Reading side-chain changes in an antibody against a Flavobacterium protein

The target is an HTH-like domain-containing protein from Flavobacterium.

Target sequence: MSIAELGVILSDMYNNSPKEDAALMIRLFGIRYAAEIKKDNYSNEEIMKASGISNLYLNELSKGLKLSEYVSPKQL

Starting antibody Fv, numbered sequentially along each chain: VH: QVQLQESGPGLVKPSQTLSLTCSFSGFSLSTYDPGIGWIRQPSGKGLEWLAYIGRQDKKEYNPSLKSRLTISKDTSKNQVSLKITSVTAADTAVYFCARQLPFGSSYWGQGTLVTVSS VL: DIQMTQSTSSLSASVGDRVTITCRASQRIKKHLAWYQQKPGKAVKLLIYYVTLLQSGVPSRFSGSGSGTDYTLTISSLQQEDFATYFCQQSNKYPWTFGQGTKLEIK

This is the structural model for those sequences.
């Protein structure tokens, strides 16, 4: 996946969730797309820039990527 | 570079099962996205989304055809299959497979024509 | 199901014209709107996703706009290669649904 595609998905997950869940959606994005992010060696900063989300949430993406080593997303 | 190619029987008799295969390259099915979607188009008509499959067996079906559709994958071959049971003339269409993301189908195959005729 | 309506089925225009194609959703789709181009005998191309974002390799003369239920595709200066059928599509809710298409023909 391209960085632009990843950025749009992250932006959509963040902006279309309840405000109280927004940080959790960034972590969930990191869990769901970890393989795609690692495959092309994107930095967390590049992904956050492509999403238009404030860099104040950079740690949430990092936490999501780390969690992907221990958890899998639910099938919906 | 992303490429998709459909293959199918060309001609199918009414009441039989239509089987389609999508062979793709330049990407892999991911845990959530991207996956493979199927879309069809009857001659001179609009597009109808049929089904989706991701790597973790995340499957979605068009509810209007759900009882007749089965989507499956072979990740070792980069192939996805779609089966449609009990076909009628209404199932005559060009069938496309596409790389599907949450916001749309980013790359499409050329399509394969399937005609249902006696 | 969300119905997508393109009220114009066919549109005639000349090279250099500004062309606008409209699409209406039967309910709000939270900017989950894409535009596709189809030419006879060719693979369908994604042009625009998320209302306004251009797919890689799509010329800048293509643009999208809209919100809520009303969306538009604009071609700012029509080229010979732009004569095709254009479809809108919503991805807010399964099943994904397409507009009926607008065929753009040479005047």
């Amino acid at each position: 996946m391209s960085i632009a595609e990843l950025g749009v998905i992250l932006s959509d997950m963040y902006n279309n969730s309840p405000k109280e869940d927004a940080a959790l959606m960034i972590r969930l994005f990191g869990i769901r797309y970890a393989a795609e992010i690692k495959k092309d060696n994107y930095s967390n900063e590049e992904i956050m820039k492509a999403s238009g989300i404030s860099n104040l949430y950079l740690n949430e993406l990092s936490k999501g990527l780390k969690l992907s080593e221990y958890v899998s997303p639910k099938q919906l | 570079q992303v490429q998709l190619q459909e293959s199918g029987p060309g001609l199918v008799k009414p009441s039989q099962t239509l089987s389609l295969t999508c062979s793709f390259s330049g990407f892999s099915l991911s845990t959530y996205d991207p996956g493979i979607g199927w879309i069809r188009q009857p001659s001179g008509k609009g597009l109808e989304w049929l089904a989706y499959i991701g790597r973790q067996d995340k499957k979605e079906y068009n509810p209007s055809l759900k009882s007749r559709l089965t989507i499956s994958k072979d990740t070792s071959k980069n192939q996805v299959s779609l089966k449609i049971t009990s076909v009628t003339a209404a199932d005559t269409a060009v069938y496309f497979c596409a790389r599907q993301l949450p916001f749309g189908s980013s790359y499409w195959g050329q399509g394969t024509l399937v005609t249902v005729s006696s | 199901d969300i119905q997508m309506t393109q009220s114009t089925s066919s549109l005639s225009a000349s090279v250099g014209d500004r062309v606008t194609i409209t699409c209406r959703a039967s309910q709000r789709i939270k900017k989950h709107l894409a535009w596709y181009q189809q030419k006879p005998g060719k693979a369908v191309k994604l042009l625009i996703y998320y209302v306004t974002l251009l797919q890689s390799g799509v010329p800048s003369r293509f643009s999208g706009s809209g919100s809520g239920t009303d969306y538009t595709l604009t071609i700012s200066s029509l080229q010979q290669e732009d004569f095709a059928t254009y479809f809108c599509q919503q991805s807010n809710k399964y099943p994904w649904t397409f507009g009926q298409g607008t065929k753009l023909e040479i005047k």

Every structure and binding effect described here is computed, not measured.

Q: Would you expect heavy-chain S30K and Q56N with light-chain Y50M to destabilise the complex?

A: Yes, it is predicted to be greatly destabilised. In the parent, meaning the best design so far, heavy-chain Ser30 rests against target Glu36, heavy-chain Gln56 grazes target Gln75, and light-chain Tyr50 covers target Val8 and Asp12. The variant cannot be placed reliably on the target. Flexible methionine may be a poor substitute for a flat ring, but any of the changes could be responsible.

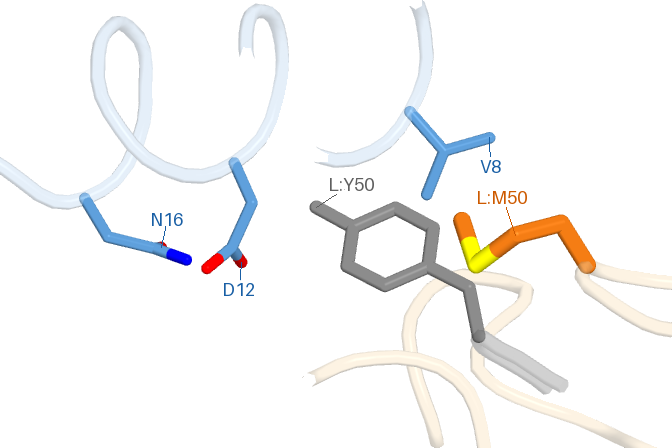
Light-chain Y50M beside target Val8, Asp12 and Asn16, with the old side chain gray, the new one orange and target residues blue. Dashes in these pictures mark polar contacts in a single prediction; the discussion ignores those that don't recur across predictions.

Q: Is light-chain Y49L worth making?

A: Probably not; binding is predicted to fall. Light-chain Tyr49 is a framework residue, yet it reaches Val8 on a target helix. With leucine there, no dependable binding position emerges. Leucine is also hydrophobic, so the reach or shape of the tyrosine probably matters.

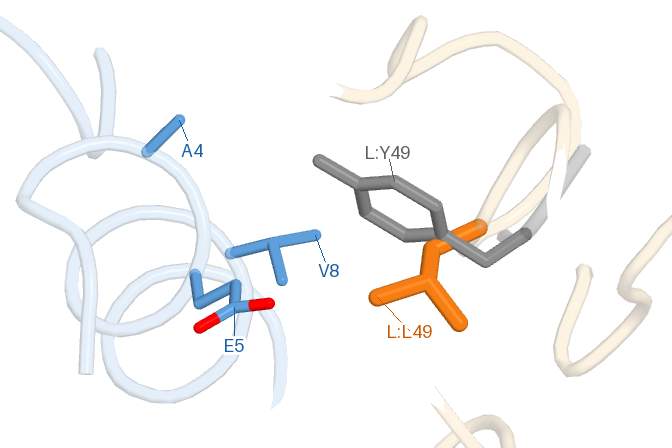
Light-chain Y49L near target Ala4, Glu5 and Val8.

Q: If a variant with heavy-chain S30K and P102V were made, would it lose grip on the target?

A: Yes, its predicted grip loosens sharply. Heavy-chain Ser30 meets target Glu36 in the parent, and Pro102 in CDR-H3 sits against target Ile9. The new contacts are uncertain. Lysine near glutamate looks attractive, but both trials containing S30K fare badly. Neither isolates it, and removing a rigid proline could also unsettle the loop.

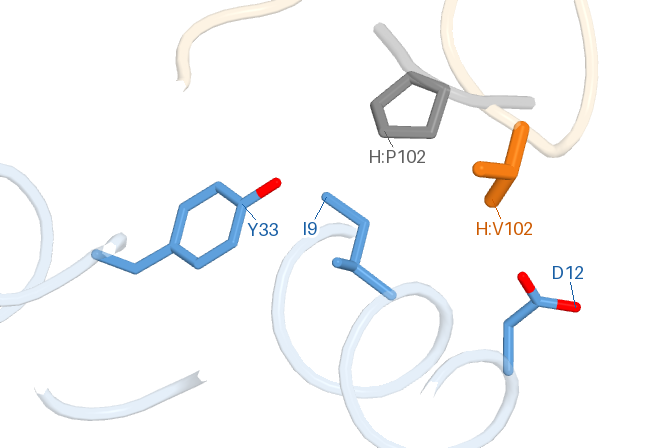
Heavy-chain P102V near target Ile9, Asp12 and Tyr33.

Q: Would heavy-chain D33V hurt the binder's grip?

A: Yes, it is expected to weaken binding severely. Asp33 in CDR-H1 lies against target Tyr33 and hydrogen-bonds to it, whereas the valine variant has no trustworthy placement. Valine's side chain cannot form that bond, and its branched, nonpolar bulk may fit badly in this polar spot.

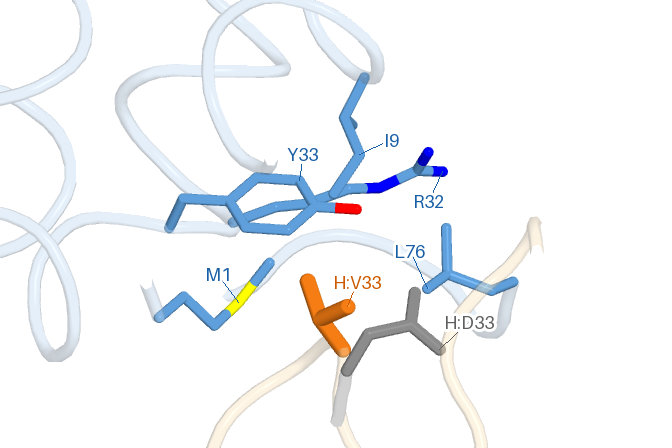
Heavy-chain D33V among target Met1, Ile9, Arg32, Tyr33 and Leu76.

Q: Is light-chain L53V tolerated without loss of affinity?

A: Yes, and predicted affinity even improves, so this variant becomes the parent. Leucine and valine at this CDR-L2 position both touch target Val8, while elsewhere heavy-chain Thr31 loses its contact with target Pro73. A smaller hydrophobic side chain seems sufficient, though the contacts do not explain the gain.

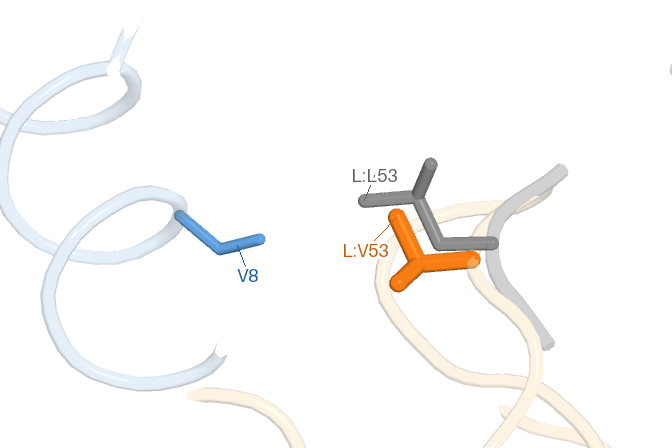
Light-chain L53V beside target Val8.

Q: Would heavy-chain Y32E and P102Y help or hurt the interaction?

A: Hurt, and badly, the prediction says. In the parent, heavy-chain Tyr32 leans on target Arg32 and Pro73, and heavy-chain Pro102 on target Ile9. The variant finds no clear position. Glutamate could in principle pair with arginine, but it lacks the ring's broad surface, and tyrosine may be too large for the proline's place.

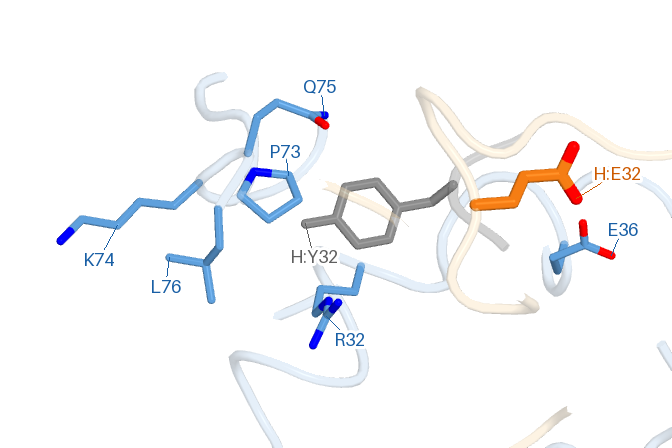
Heavy-chain Y32E near target Arg32, Glu36, Pro73 and Gln75.

Q: Would you expect light-chain H32Y and Y50W to destabilise the complex?

A: Yes, a large loss of stability is predicted. Light-chain His32 and Tyr50 both touch and hydrogen-bond to target Asp12 in the parent, with the tyrosine also covering target Val8. The variant's arrangement is unresolved. Both replacements can donate hydrogen bonds, but their larger rings may put the donors in unsuitable places.

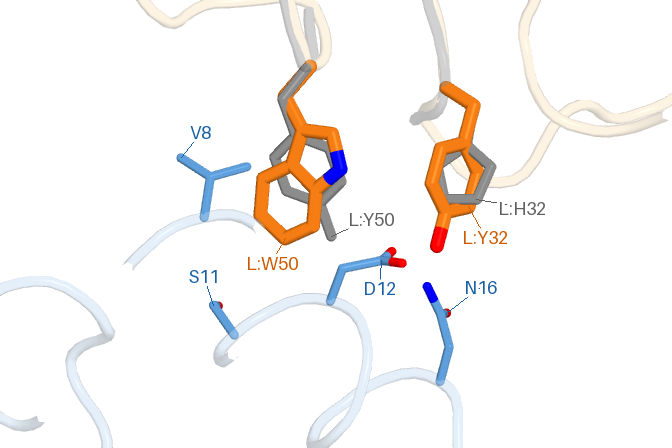
Light-chain H32Y and Y50W, overlaid on the parent's pose, near target Val8, Ser11, Asp12 and Asn16.

Q: How about heavy-chain R99W and L101W with light-chain Y50L: worth it?

A: Probably not; binding is predicted to fall steeply. In the parent, heavy-chain Arg99 forms a salt bridge with target Glu5, and heavy-chain Leu101 contacts target Met1 and Glu5. No reliable complex emerges for the variant. Tryptophan lacks arginine's charge, and leucine cannot keep light-chain Tyr50's hydrogen bond to target Asp12, so both target acids plausibly lose a partner.

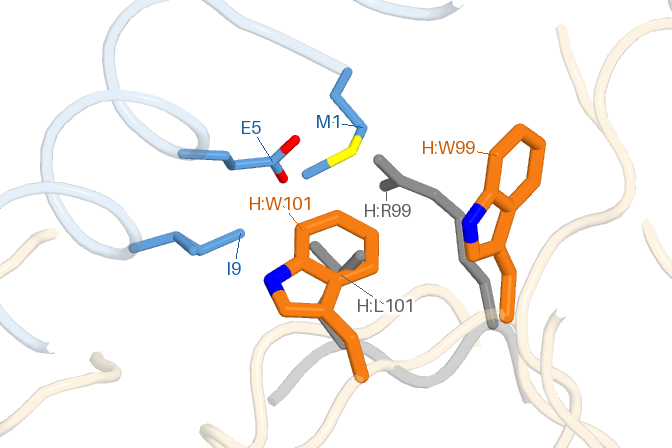
Heavy-chain R99W and L101W, overlaid on the parent's pose, near target Met1, Glu5 and Ile9.

Q: If heavy-chain Y32M, R99W and L101N were combined, would the binder lose grip?

A: Yes, the modelled grip is far looser, and the new contacts cannot be trusted. The salt bridge to target Glu5 again loses its arginine. The ring against target Arg32 and Pro73 also goes, and polar asparagine replaces the leucine beside target Met1. Each may contribute.

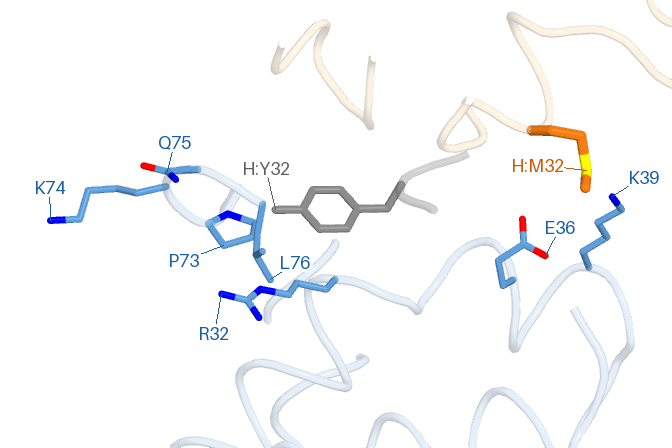
Heavy-chain Y32M, overlaid on the parent's pose, near target Arg32, Glu36, Pro73 and Gln75.

Q: Would heavy-chain P34N hurt the binder's grip?

A: No, binding is predicted to hold steady, and the parent is kept. Heavy-chain Pro34 rests on target Met1, whereas asparagine only brushes target Glu36. Elsewhere, light-chain Tyr49 gains contact with target Glu5 and a hydrogen bond to its backbone, which may offset the loss.

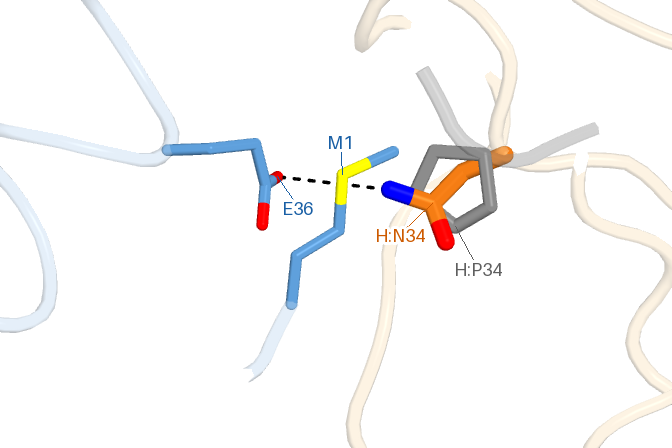
Heavy-chain P34N near target Met1 and Glu36.

Q: Are heavy-chain Q56D and light-chain N92F tolerated without loss of affinity?

A: Yes, with predicted affinity about unchanged, so the pair is not carried forward. Heavy-chain Gln56 skims target Ser72, Pro73 and Gln75, and aspartate skims only the last. Light-chain position 92 makes no lasting target contact with either side chain. Both positions appear peripheral in this parent.

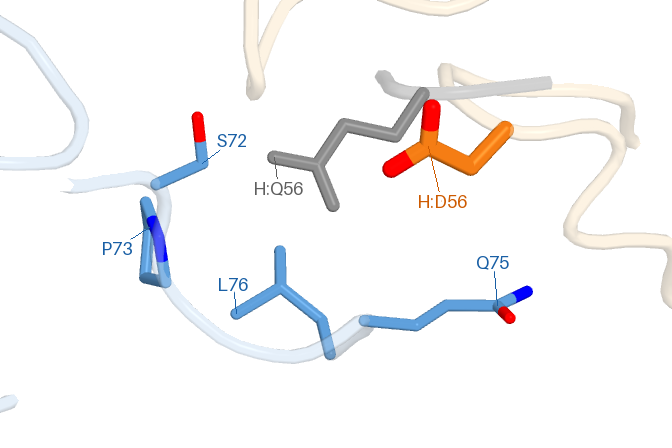
Heavy-chain Q56D near target Ser72, Pro73, Gln75 and Leu76.

Q: Would heavy-chain F103R and light-chain Y50R help or hurt?

A: They are predicted to hurt greatly. The parent's heavy-chain Phe103 lies on target Glu5 and Ile9, and its light-chain Tyr50 on target Val8 and Asp12. The acids might seem to invite arginine, yet the variant has no convincing fit. A likely reason is that this helix also presents hydrophobic side chains, which rings cover better than charged groups do.

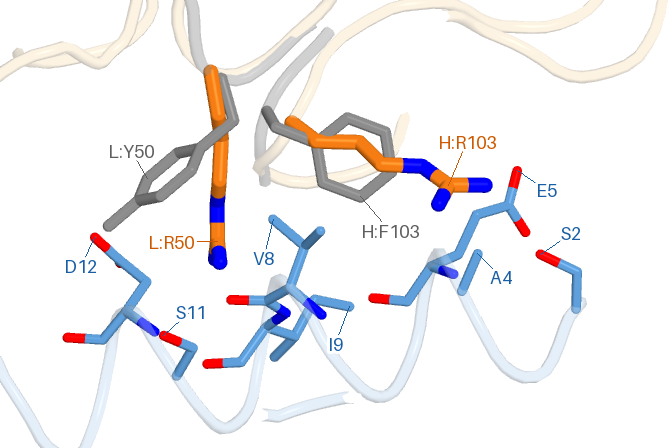
Heavy-chain F103R and light-chain Y50R, overlaid on the parent's pose, near target Glu5, Val8, Ile9 and Asp12.

Q: Would you expect heavy-chain D33G, P34V and Q56D to destabilise the complex?

A: No, it is predicted to be stabilised, and all three changes pass into the new parent. Glycine gives up the hydrogen bond to target Tyr33 and hardly reaches it. Valine keeps proline's contact with target Met1, and the new aspartate only grazes target Gln75. Elsewhere, heavy-chain Lys58 gains a hydrogen bond to the backbone of target Leu76, and light-chain Tyr49 settles against target Glu5 and bonds to its backbone.

These gains may outweigh the loss, though no single change can take the credit. The contrast with heavy-chain D33V suggests that valine's shape, and not just the missing bond, was a problem there.

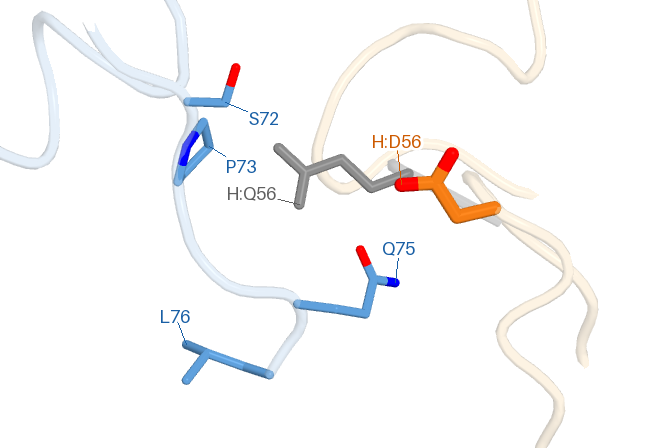
Heavy-chain Q56D beside target Ser72, Pro73, Gln75 and Leu76.

Q: Are heavy-chain L101K and F103N with light-chain Y49I worth making?

A: Probably not; a large fall in binding is predicted. In the parent, heavy-chain Leu101 touches target Glu5, heavy-chain Phe103 covers target Val8 and Ile9, and light-chain Tyr49 spans target Glu5 and Val8. The variant's position is uncertain. Polar replacements in CDR-H3 probably cover the hydrophobic patch poorly, and isoleucine cannot make tyrosine's hydrogen bond to the target backbone.

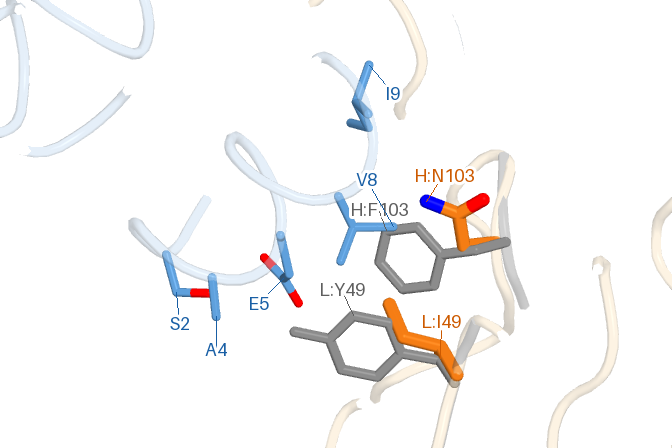
Light-chain Y49I and heavy-chain F103N, overlaid on the parent's pose, near target Ala4, Glu5, Val8 and Ile9.

Q: If a variant with heavy-chain G33D and S106G were made, would it lose grip?

A: No, its predicted grip tightens greatly, and it becomes the parent. Where glycine scarcely met the target, the restored heavy-chain Asp33 lies against target Tyr33 and hydrogen-bonds to it. It also bonds to target Gln75 through both its own side chain and its backbone. Heavy-chain Tyr32 gains contact with target Gln75 and a hydrogen bond to the backbone of target Leu76, while heavy-chain Arg55 bonds to the backbone of target Pro73.

Heavy-chain Ser106 only brushed target Glu5, and glycine there has no steady contact, so any benefit from it is probably indirect. The richer network around the target's C-terminal tail plausibly explains the gain, which belongs to the pair.

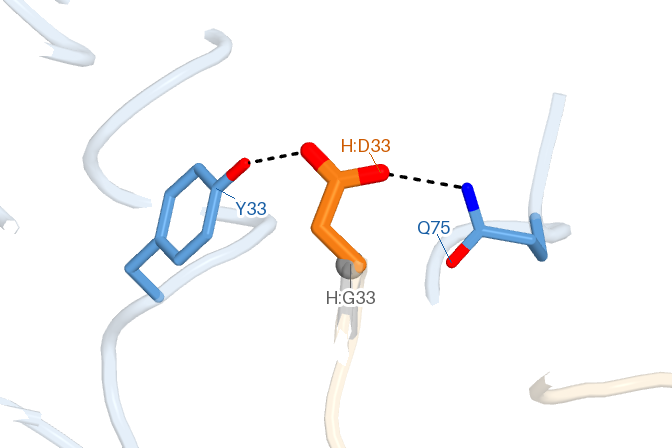
Heavy-chain G33D beside target Tyr33 and Gln75.

Q: Would heavy-chain K58G and F103P with light-chain Y49W hurt the binder's grip?

A: Yes, computed binding is much weaker. Heavy-chain Lys58 holds target Gln75 and Leu76, and glycine holds neither. Heavy-chain Phe103 spans target Val8, Ile9 and Asp12, but proline reaches only Val8. Light-chain Trp49 adds contact with target Ala4 yet lacks the bond to target Glu5's backbone.

Heavy-chain Tyr32 also loses its hydrogen bonds to target Arg32 and Leu76 and its contact with target Gln75. New contacts, from heavy-chain Thr31 to target Met1 and heavy-chain Asp56 to target Gln75, apparently cannot make up for losses on both helix and tail.

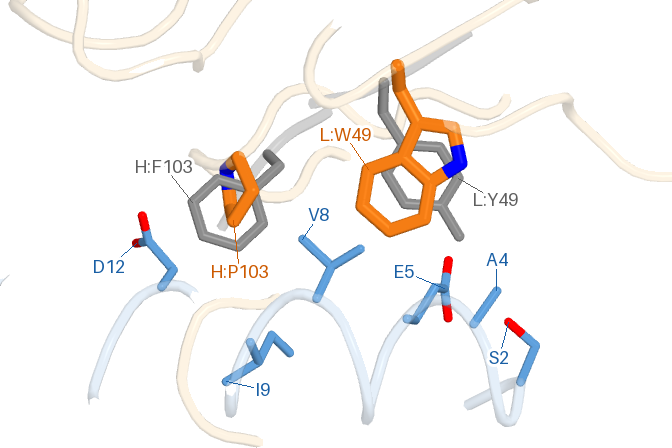
Light-chain Y49W and heavy-chain F103P near target Ala4, Glu5, Val8, Ile9 and Asp12.

Q: Would heavy-chain D56Y, S105L and G106S help or hurt?

A: Hurt, by a wide predicted margin. Heavy-chain Asp56 hydrogen-bonds to the backbone of target Gln75 in the parent, and tyrosine keeps the contact without the bond. Heavy-chain position 105 has no steady target contact either way, and the returning serine grazes target Glu5. Heavy-chain Val34 gains contact with target Met1, but heavy-chain Tyr32 releases target Gln75 and Leu76, and the backbone of heavy-chain Asp33 loses its bond to target Gln75. The fraying of the tail network is a likely cause, though it cannot be pinned on one change.

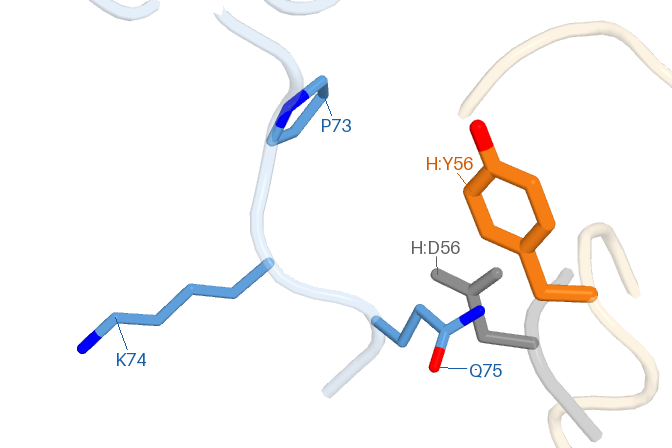
Heavy-chain D56Y near target Pro73, Lys74 and Gln75.

The best design overall carries light-chain L53V and heavy-chain P34V, Q56D and S106G, with heavy-chain Asp33 back as it began. It is predicted to bind far better than the starting design.

Its sequence: VH: QVQLQESGPGLVKPSQTLSLTCSFSGFSLSTYDVGIGWIRQPSGKGLEWLAYIGRDDKKEYNPSLKSRLTISKDTSKNQVSLKITSVTAADTAVYFCARQLPFGSGYWGQGTLVTVSS VL: DIQMTQSTSSLSASVGDRVTITCRASQRIKKHLAWYQQKPGKAVKLLIYYVTVLQSGVPSRFSGSGSGTDYTLTISSLQQEDFATYFCQQSNKYPWTFGQGTKLEIK

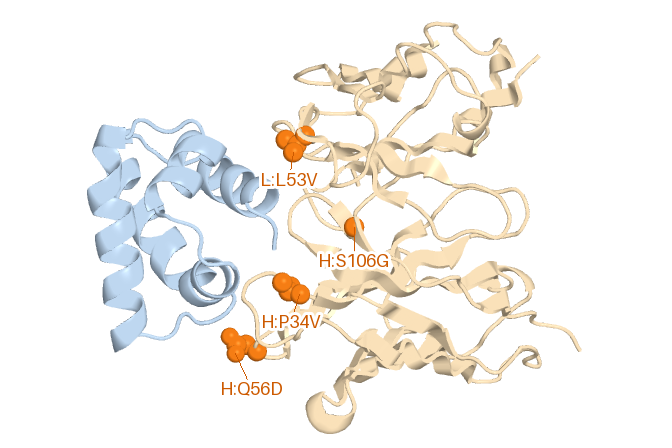
The whole final complex, with the target pale blue, the binder pale orange and side chains that differ from the start as orange spheres.

The predictions favor a binder that holds both the target's first helix and its tail. On the helix, target Val8 and Ile9 suit aromatic or hydrophobic cover from heavy-chain Pro102 and Phe103 and light-chain Tyr49 and Tyr50. The flanking acids suit well-placed partners: positively charged heavy-chain Arg99, with Leu101 alongside, for target Glu5, and the hydrogen-bonding rings of light-chain His32 and Tyr50 for target Asp12. At light-chain position 53, the smaller valine is preferred to leucine.

Around target Arg32, Tyr33 and the tail from Ser72 to Leu76, the predictions favor a tyrosine ring at heavy-chain position 32 and hydrogen bonds from heavy-chain Asp33, Arg55, Asp56 and Lys58, often to the target's backbone. Heavy-chain Val34 and Gly106 accompany this arrangement, though neither is tested alone.

The clearest things to avoid are valine at heavy-chain position 33 and leucine at light-chain position 49. With less certainty about each individual change, the predictions also disfavor enlarging the interface rings, trading them for charged or aliphatic side chains, and removing the salt bridge to target Glu5.